Mutating a nanobody against an Ignicoccus ArsR family regulator

The target, an ArsR family transcriptional regulator from Ignicoccus: MGTDKTRTWRSRPLAFMIYNLITAKGSVKLSELQESLSYVPPFKDAGISKTELLKALMYLELNGLVHVRRDRSDYIITLLEKAPSQS

The starting nanobody, numbered sequentially along its chain: QVQLVETGGGLVQPGGSLKLSCAASGSISNIDAMGWYRQAPGKQRELVATMLDDGEIISEDSVKGRFTISRDNAKNTVYLQMNSLKPEDTAVYYCNAKVFTGSGPSYWGQGTQVTVSS

Modelled complex:
Amino acid sequence: MGTDKTRTWRSRPLAFMIYNLITAKGSVKLSELQESLSYVPPFKDAGISKTELLKALMYLELNGLVHVRRDRSDYIITLLEKAPSQS
Amino acid sequence: QVQLVETGGGLVQPGGSLKLSCAASGSISNIDAMGWYRQAPGKQRELVATMLDDGEIISEDSVKGRFTISRDNAKNTVYLQMNSLKPEDTAVYYCNAKVFTGSGPSYWGQGTQVTVSS
């Protein structure tokens, strides 16, 4: 079985962390992601920019894993229940 | 319904420049982001650069300083100025228009081939 090198989003640490958070909760707001990640060691002192979060989310959405929609002054990210062709 | 038409691709020598254009038409008032992705043979499609409706730019690190995204709101057109082109920039470049109020995927252009050949 080994590591699947074709799943490049999993090699992106931020995208992988976000995906795991979303799978645990089903959906999150962008502001909640930013706050939650501010407690994780790579980001707890420097924070994480909206731009870096959106870049990671764009990769997850490109891979069919999440949907990003606007909600007033925030964004809502929801887990997509895509066909079993996604791993 | 949004239609995207890309132009400006072609063959160029390493170190050269190209400017891509993507004109949007149709129901364009809801577009929240427009930008560019690319897909090289045998690779997954990746972000190049996109511009949000407030002007914020999101781009991949590998193109920062070489590629510049800009927008002409009067023409509903987004541009990608590509300078200092390298063979690894060879790909089909796709325009994308993101509408955050919808439940489906964004709109994609047909793609334009960029080939950087030494």

All structures, and all verdicts on whether a mutation helped, hurt or preserved binding, were computed rather than measured.

Trial 1. Binder isoleucine 58 in CDR2 went to methionine, and in CDR3 phenylalanine 100 to valine and serine 103 to glutamine. Ile58 had rested against target Thr51, Leu54, Lys55 and Met58; Phe100 against target Val68, Arg69, Arg70 and Tyr75; and Ser103 had grazed target His67. Given these mutations, the model expected weaker binding than the start, which was kept. The variant could not be placed reliably, perhaps because two well-fitted hydrophobic side chains changed at once.

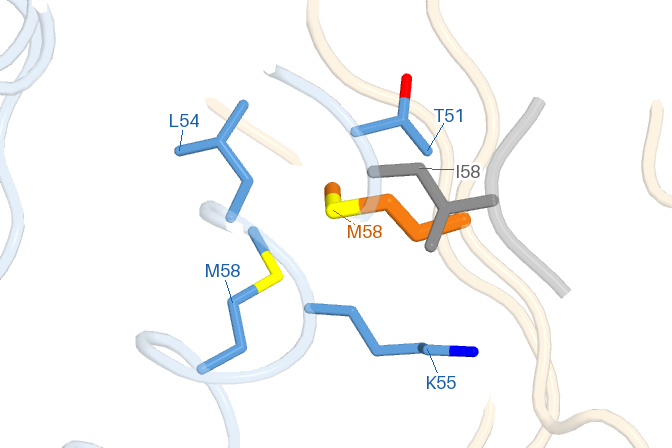
Isoleucine 58 to methionine beside target Thr51, Leu54, Lys55 and Met58, with the old side chain gray, the new one orange and target residues blue. Throughout, dashed lines are the polar contacts of just the one model drawn; a bond that most other predictions lack is treated as absent in the text.

Trial 2. In CDR3, lysine 98 became methionine, phenylalanine 100 glutamine and glycine 102 serine. Lys98 had formed a salt bridge with target Glu61, Phe100 had covered the target's strand residues, and Gly102's backbone had hydrogen-bonded to target His67. Predicted binding showed a large loss relative to the start. No dependable pose emerged; removing both a charge pair and an aromatic ring probably left the loop poorly anchored.

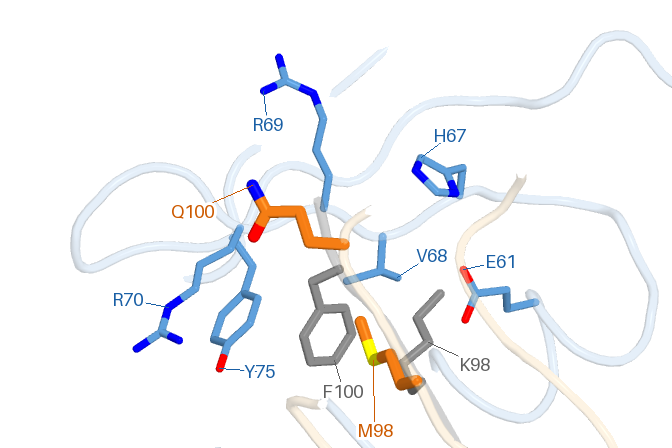
Phenylalanine 100 to glutamine and lysine 98 to methionine, overlaid on the earlier pose near target Glu61, His67, Val68, Arg69, Arg70 and Tyr75.

Trial 3. Serine 59 in CDR2, which only brushed target Lys55, was mutated to threonine. This seemed to leave predicted affinity about where it was, so the start remained the best design so far. Threonine made the same faint contact, suggesting its extra methyl group added little. Elsewhere, binder Asp32 lost its salt bridge with target Arg70 at no evident cost.

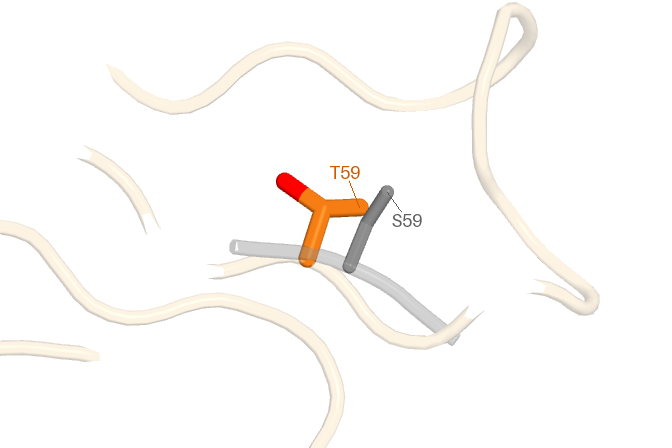
Serine 59 to threonine, with no target residue near enough to be drawn.

Trial 4. Phenylalanine 100, lying against target Val68, Arg69, Arg70 and Tyr75, was mutated to tryptophan. The change appeared beneficial to modelled binding and was carried forward. Trp100 kept contact with target Val68, Arg69 and Tyr75, reached target Met58, and made hydrogen bonds to target Glu61 and, backbone to backbone, target Arg70. The larger ring likely spanned helix and strands better, and its NH offered a donor that phenylalanine lacks.

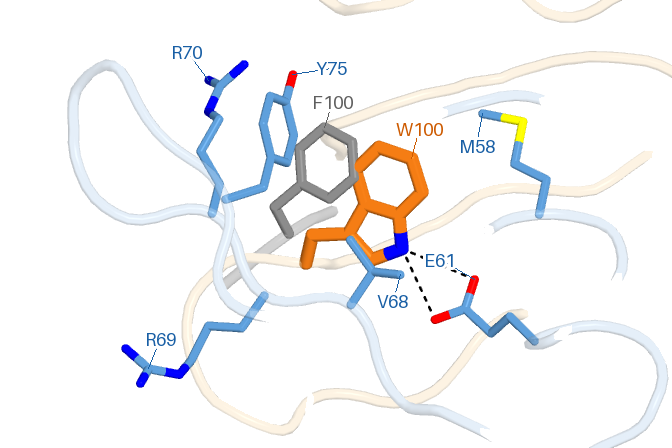
Phenylalanine 100 to tryptophan among target Met58, Glu61, Val68, Arg69, Arg70 and Tyr75.

Trial 5. Leucine 52 to phenylalanine and isoleucine 57 to aspartate in CDR2 came with threonine 101 to aspartate in CDR3. All had made only light contacts: Leu52 with target Leu54, Met58 and Tyr75, Ile57 with target Thr51, and Thr101 with target Arg70. The variant was predicted to underperform the Trp100 design and was dropped. It adopted a different pose, with Phe52 against target Lys55 and Met58 and neither aspartate finding a lasting partner. The ring may not have fitted the original arrangement.

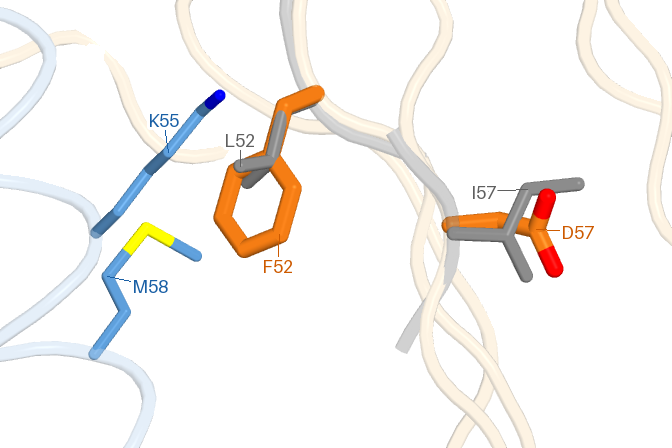
Leucine 52 to phenylalanine and isoleucine 57 to aspartate near target Lys55 and Met58, with the old binder overlaid on the new pose.

Trial 6. Glycine 102, whose backbone hydrogen-bonded to target His67, was mutated to tyrosine. The model expected essentially unaltered binding, and the mutation was not kept. Tyr102 merely skimmed target His67. Binder Glu60 gained a salt bridge with target Lys55 while binder Arg45 left target Leu62, so gains and losses may have cancelled.

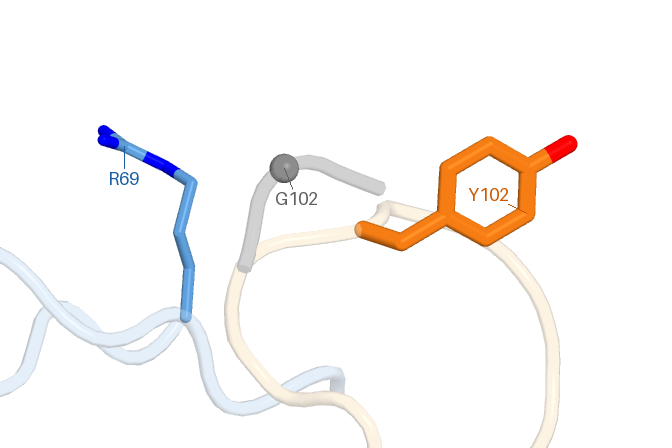
Glycine 102 to tyrosine beside target Arg69.

Trial 7. Aspartate 32 in CDR1 became tyrosine, serine 59 glutamate and glycine 104 in CDR3 asparagine. Asp32 had paired with target Arg70, Ser59 had a backbone hydrogen bond with target Lys55, and Gly104 had grazed target His67. The computed result was parity with the best design so far, which stayed. Tyr32 lay against target Arg70 and Tyr75 and hydrogen-bonded to target Val68's backbone, Glu59 kept the backbone bond, and Asn104 held nothing. Despite further contacts gained elsewhere, binder Trp100 lost target Met58, Glu61 and Val68, which may have offset any benefit.

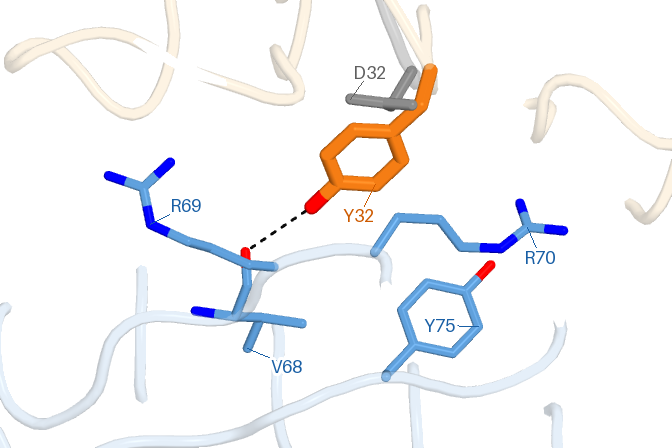
Aspartate 32 to tyrosine near target Val68, Arg69, Arg70 and Tyr75.

Trial 8. Threonine 50 in CDR2 went to valine, glycine 102 to tyrosine and glycine 104 to serine. Thr50 had sat against target Met58, and both glycines beside target His67, Gly102 with its backbone bond. Together the mutations seemed to leave predicted affinity higher, and all were kept. Val50 stayed on target Met58, joined by binder Leu47. Tyr102 retained the backbone bond and leaned on target Arg69, while Ser104 only brushed target His67. Replacing a hydroxyl with a methyl plausibly suited the nonpolar methionine. Tyr102 had been neutral alone, so the gain probably needed at least one companion.

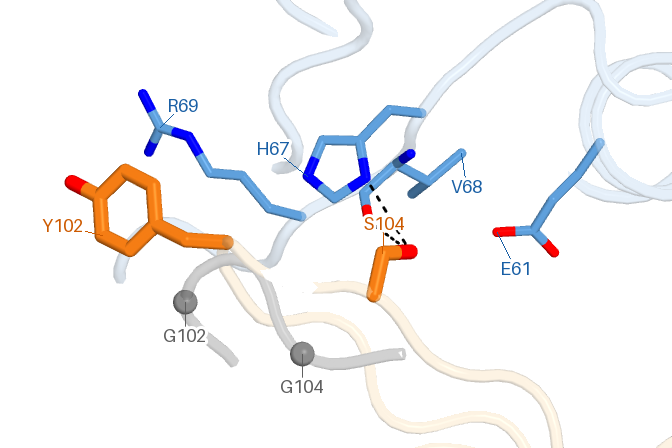
Glycine 102 to tyrosine and glycine 104 to serine near target Glu61, His67, Val68 and Arg69.

Trial 9. Valine 50 returned to threonine, and lysine 98 became leucine. Both had touched target Met58, and Lys98 had also paired with target Glu61. The combination appeared severely detrimental to modelled binding and was discarded. No credible pose was found. Since earlier designs had tolerated Thr50, the likelier cause was leucine's inability to balance the target's glutamate.

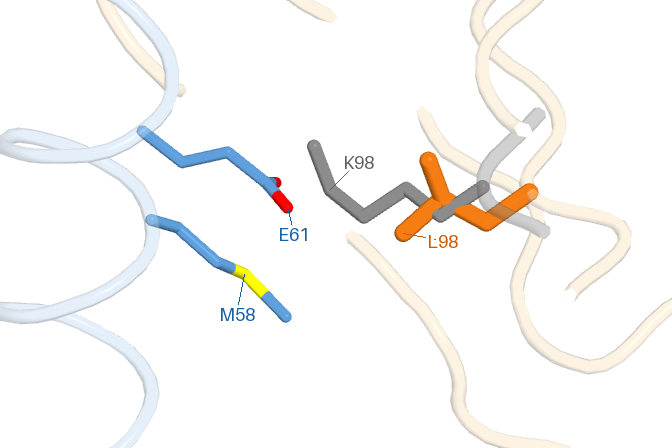
Lysine 98 to leucine, overlaid on the earlier pose beside target Met58 and Glu61.

Trial 10. Isoleucine 58 and lysine 98 each became methionine, and tyrosine 102 became glutamate. Ile58 had lain along the target helix from Thr51 to Met58, Lys98 against target Met58 and Glu61, and Tyr102 against target His67 and Arg69. The variant was predicted to fall far short of the best design so far. Its placement was uncertain. Losing the Lys98 charge was again a suspect, though the other mutations could not be cleared.

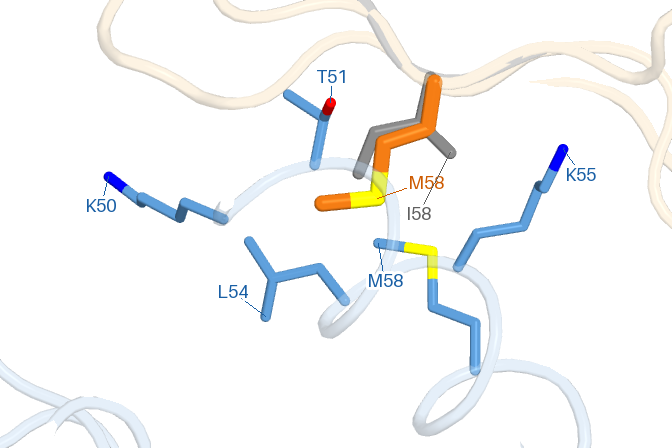
Isoleucine 58 to methionine, overlaid on the earlier pose near target Lys50, Thr51, Leu54, Lys55 and Met58.

Trial 11. Leucine 52 went to tyrosine, aspartate 53 in CDR2 to threonine and serine 103 to threonine. Leu52 had grazed target Leu54 and Met58, Asp53 had paired with target Arg70, and Ser103 had brushed target His67. The model expected greatly diminished binding, and none was kept. The pose shifted: Tyr52 met target Met58, Arg70 and Tyr75, neither threonine held a contact, and binder Asp54 took up target Arg70. Binder Lys98 and Trp100 both left target Met58, suggesting that the new ring displaced useful packing.

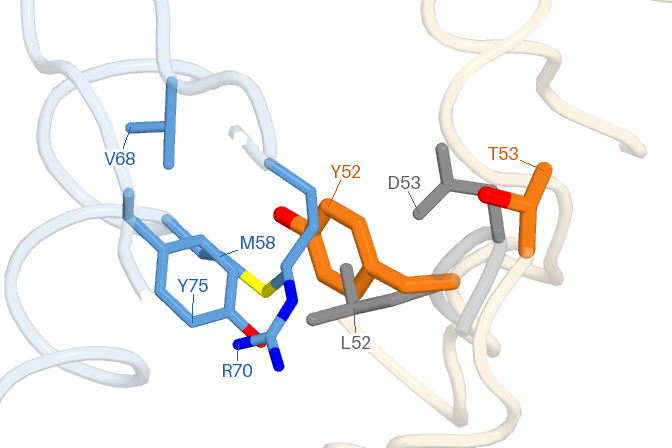
Leucine 52 to tyrosine and aspartate 53 to threonine near target Met58, Val68, Arg70 and Tyr75, with the old binder overlaid on the new pose.

Trial 12. Aspartate 53 became serine, isoleucine 58 tryptophan and serine 59 aspartate. They had respectively paired with target Arg70, lain along the target helix and formed a backbone bond with target Lys55. Computed binding showed a heavy loss relative to the best design so far. The model settled on no trustworthy pose, possibly because tryptophan was too bulky to lie against the helix.

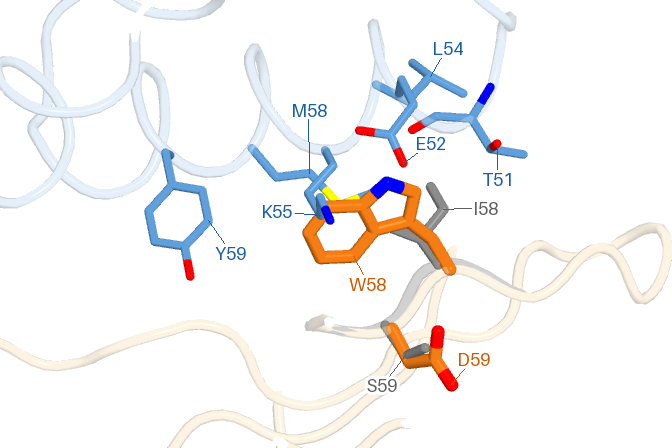
Isoleucine 58 to tryptophan and serine 59 to aspartate, overlaid on the earlier pose near target Thr51, Glu52, Leu54, Lys55, Met58 and Tyr59.

Trial 13. Aspartate 32 went to methionine, leucine 52 to glutamate and glutamate 56 in CDR2 to serine. Asp32 had paired with target Arg70, Leu52 had skimmed target Leu54 and Met58, and Glu56 had rested on target Thr51. These seemed to leave predicted affinity much lower and were dropped. Met32 lay against target Arg69 and Arg70, binder Glu52 hydrogen-bonded to target Tyr75, and Ser56 held nothing. Binder Trp100 lost its hydrogen bonds and its contact with target Tyr75, so the new interactions probably cost better ones.

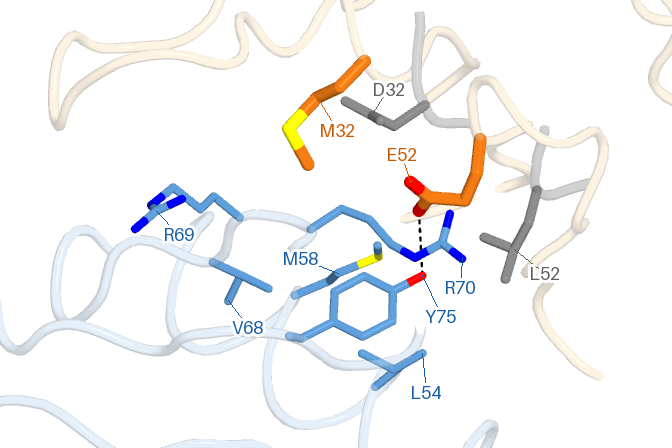
Leucine 52 to glutamate and aspartate 32 to methionine near target Leu54, Met58, Val68, Arg69, Arg70 and Tyr75.

Trial 14. Aspartate 53, salt-bridged to target Arg70, was mutated to serine alone. This appeared inconsequential for modelled binding, and aspartate stayed. Ser53 only grazed the arginine. The bridge was evidently dispensable, perhaps because binder Asp32 also paired with that arginine, which points to the other mutations in trial 12.

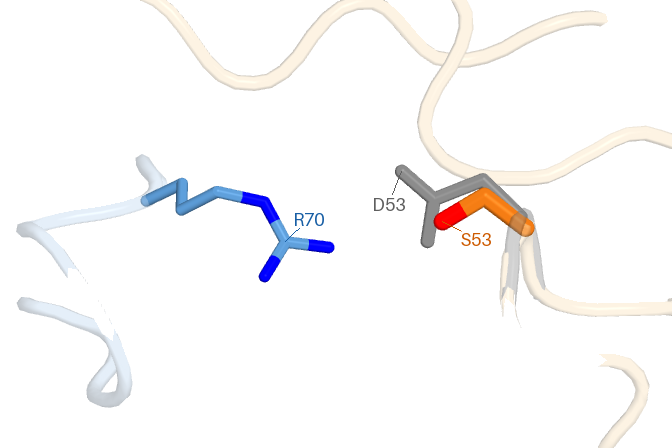
Aspartate 53 to serine beside target Arg70.

Trial 15. Isoleucine 58 became valine and threonine 101 serine. Ile58 had touched target Thr51, Leu54, Lys55 and Met58, while Thr101 had brushed target His67 and Arg69. The variant was predicted to outperform the best design so far and replaced it. Val58 kept its helix contacts except target Leu54, and Ser101 just reached target Arg69. Smaller side chains may have eased the fit, but the contacts did not explain the gain or show which mutation supplied it.

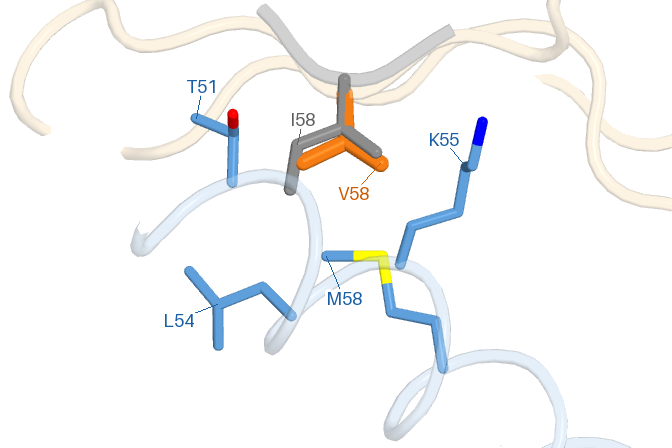
Isoleucine 58 to valine against target Thr51, Leu54, Lys55 and Met58.

Trial 16. Glutamate 56 went to leucine, and in CDR3 valine 99 to aspartate and proline 105 to arginine. Glu56 had paired with target Lys50 and touched target Thr51, Val99 had no lasting contact, and Pro105 had grazed target Glu61 and His67. The model expected improved binding, and all were carried forward. Leu56 rested against target Lys50 and Thr51, while Asp99 and Arg105 made no stable target contact. Binder Tyr102 lost its backbone bond, but Ser104 now hydrogen-bonded to target His67 and the backbone of target Val68. Either nonpolar contact along the lysine's chain or a resettled CDR3 could have been responsible.

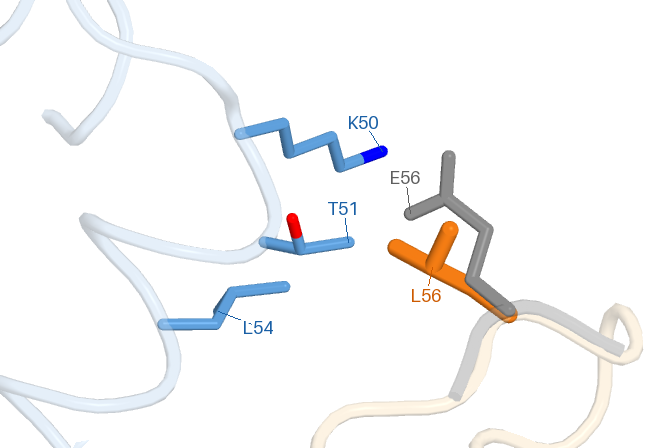
Glutamate 56 to leucine near target Lys50, Thr51 and Leu54.

Trial 17. Leucine 52 became tyrosine and leucine 56 glutamine. Leu52 had lightly touched target Leu54, Met58 and Tyr75, and Leu56 had covered target Lys50 and Thr51. Predicted binding showed a large loss, and the variant was set aside. The pose shifted, with Tyr52 against target Tyr75 and Gln56 just reaching it. Binder Asp32 lost target Arg70, and binder Leu47 lost target Tyr59. Every aromatic residue tried at binder position 52 had accompanied a changed pose, suggesting too little room there.

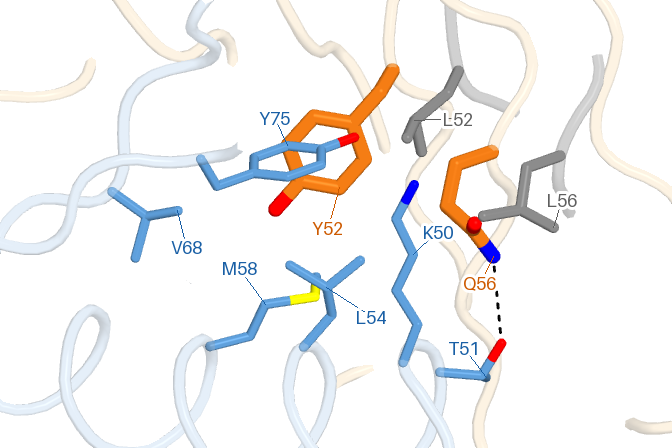
Leucine 52 to tyrosine and leucine 56 to glutamine near target Lys50, Thr51, Leu54, Met58, Val68 and Tyr75.

The best design overall came from trial 16 and also carried the mutations of trials 4, 8 and 15. Its interface was modelled with confidence, and its predicted binding was far better than the start's.

Its sequence: QVQLVETGGGLVQPGGSLKLSCAASGSISNIDAMGWYRQAPGKQRELVAVMLDDGLIVSEDSVKGRFTISRDNAKNTVYLQMNSLKPEDTAVYYCNAKDWSYSSRSYWGQGTQVTVSS

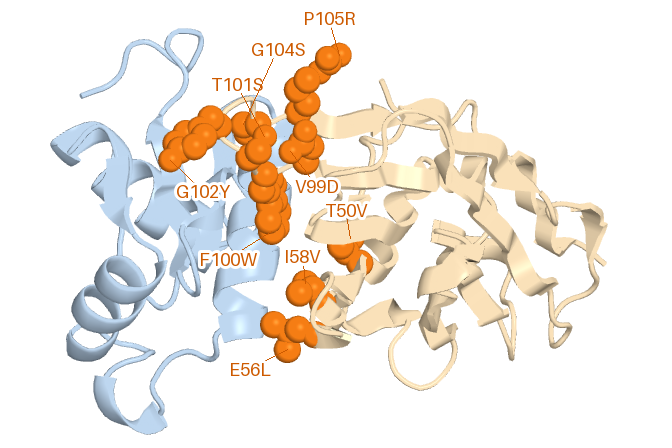
The final complex, with the target pale blue, the binder pale orange and side chains that differ from the start as orange spheres.

Against this target, the predictions favored tryptophan at binder position 100, spanning target Met58, Glu61 and the strand residues around Arg69; it was the only gain isolated to one mutation. They also favored keeping binder Lys98 opposite target Glu61. Along the target helix they preferred modest aliphatic side chains, binder Val50, Leu56 and Val58, although each arrived with other mutations. Binder Tyr102 against target Arg69 and Ser104 bonded to target His67 completed the CDR3 contacts. The framework contributed too, with Tyr37, Arg45 and Trp108 around target Leu62, Leu47 on target Met58 and Tyr59, and Glu60 and Asp61 paired with target Arg12 and Lys55.

The predictions disfavored variants with an uncharged residue at binder position 98, a nonaromatic one at 100, methionine or tryptophan at 58, or a ring or charge at 52, though all were tested only in combination. Salt bridges were unequal: those from binder Asp32 and Asp53 to target Arg70 each seemed expendable, and new contacts brought no predicted gain when they pulled Trp100 from its partners.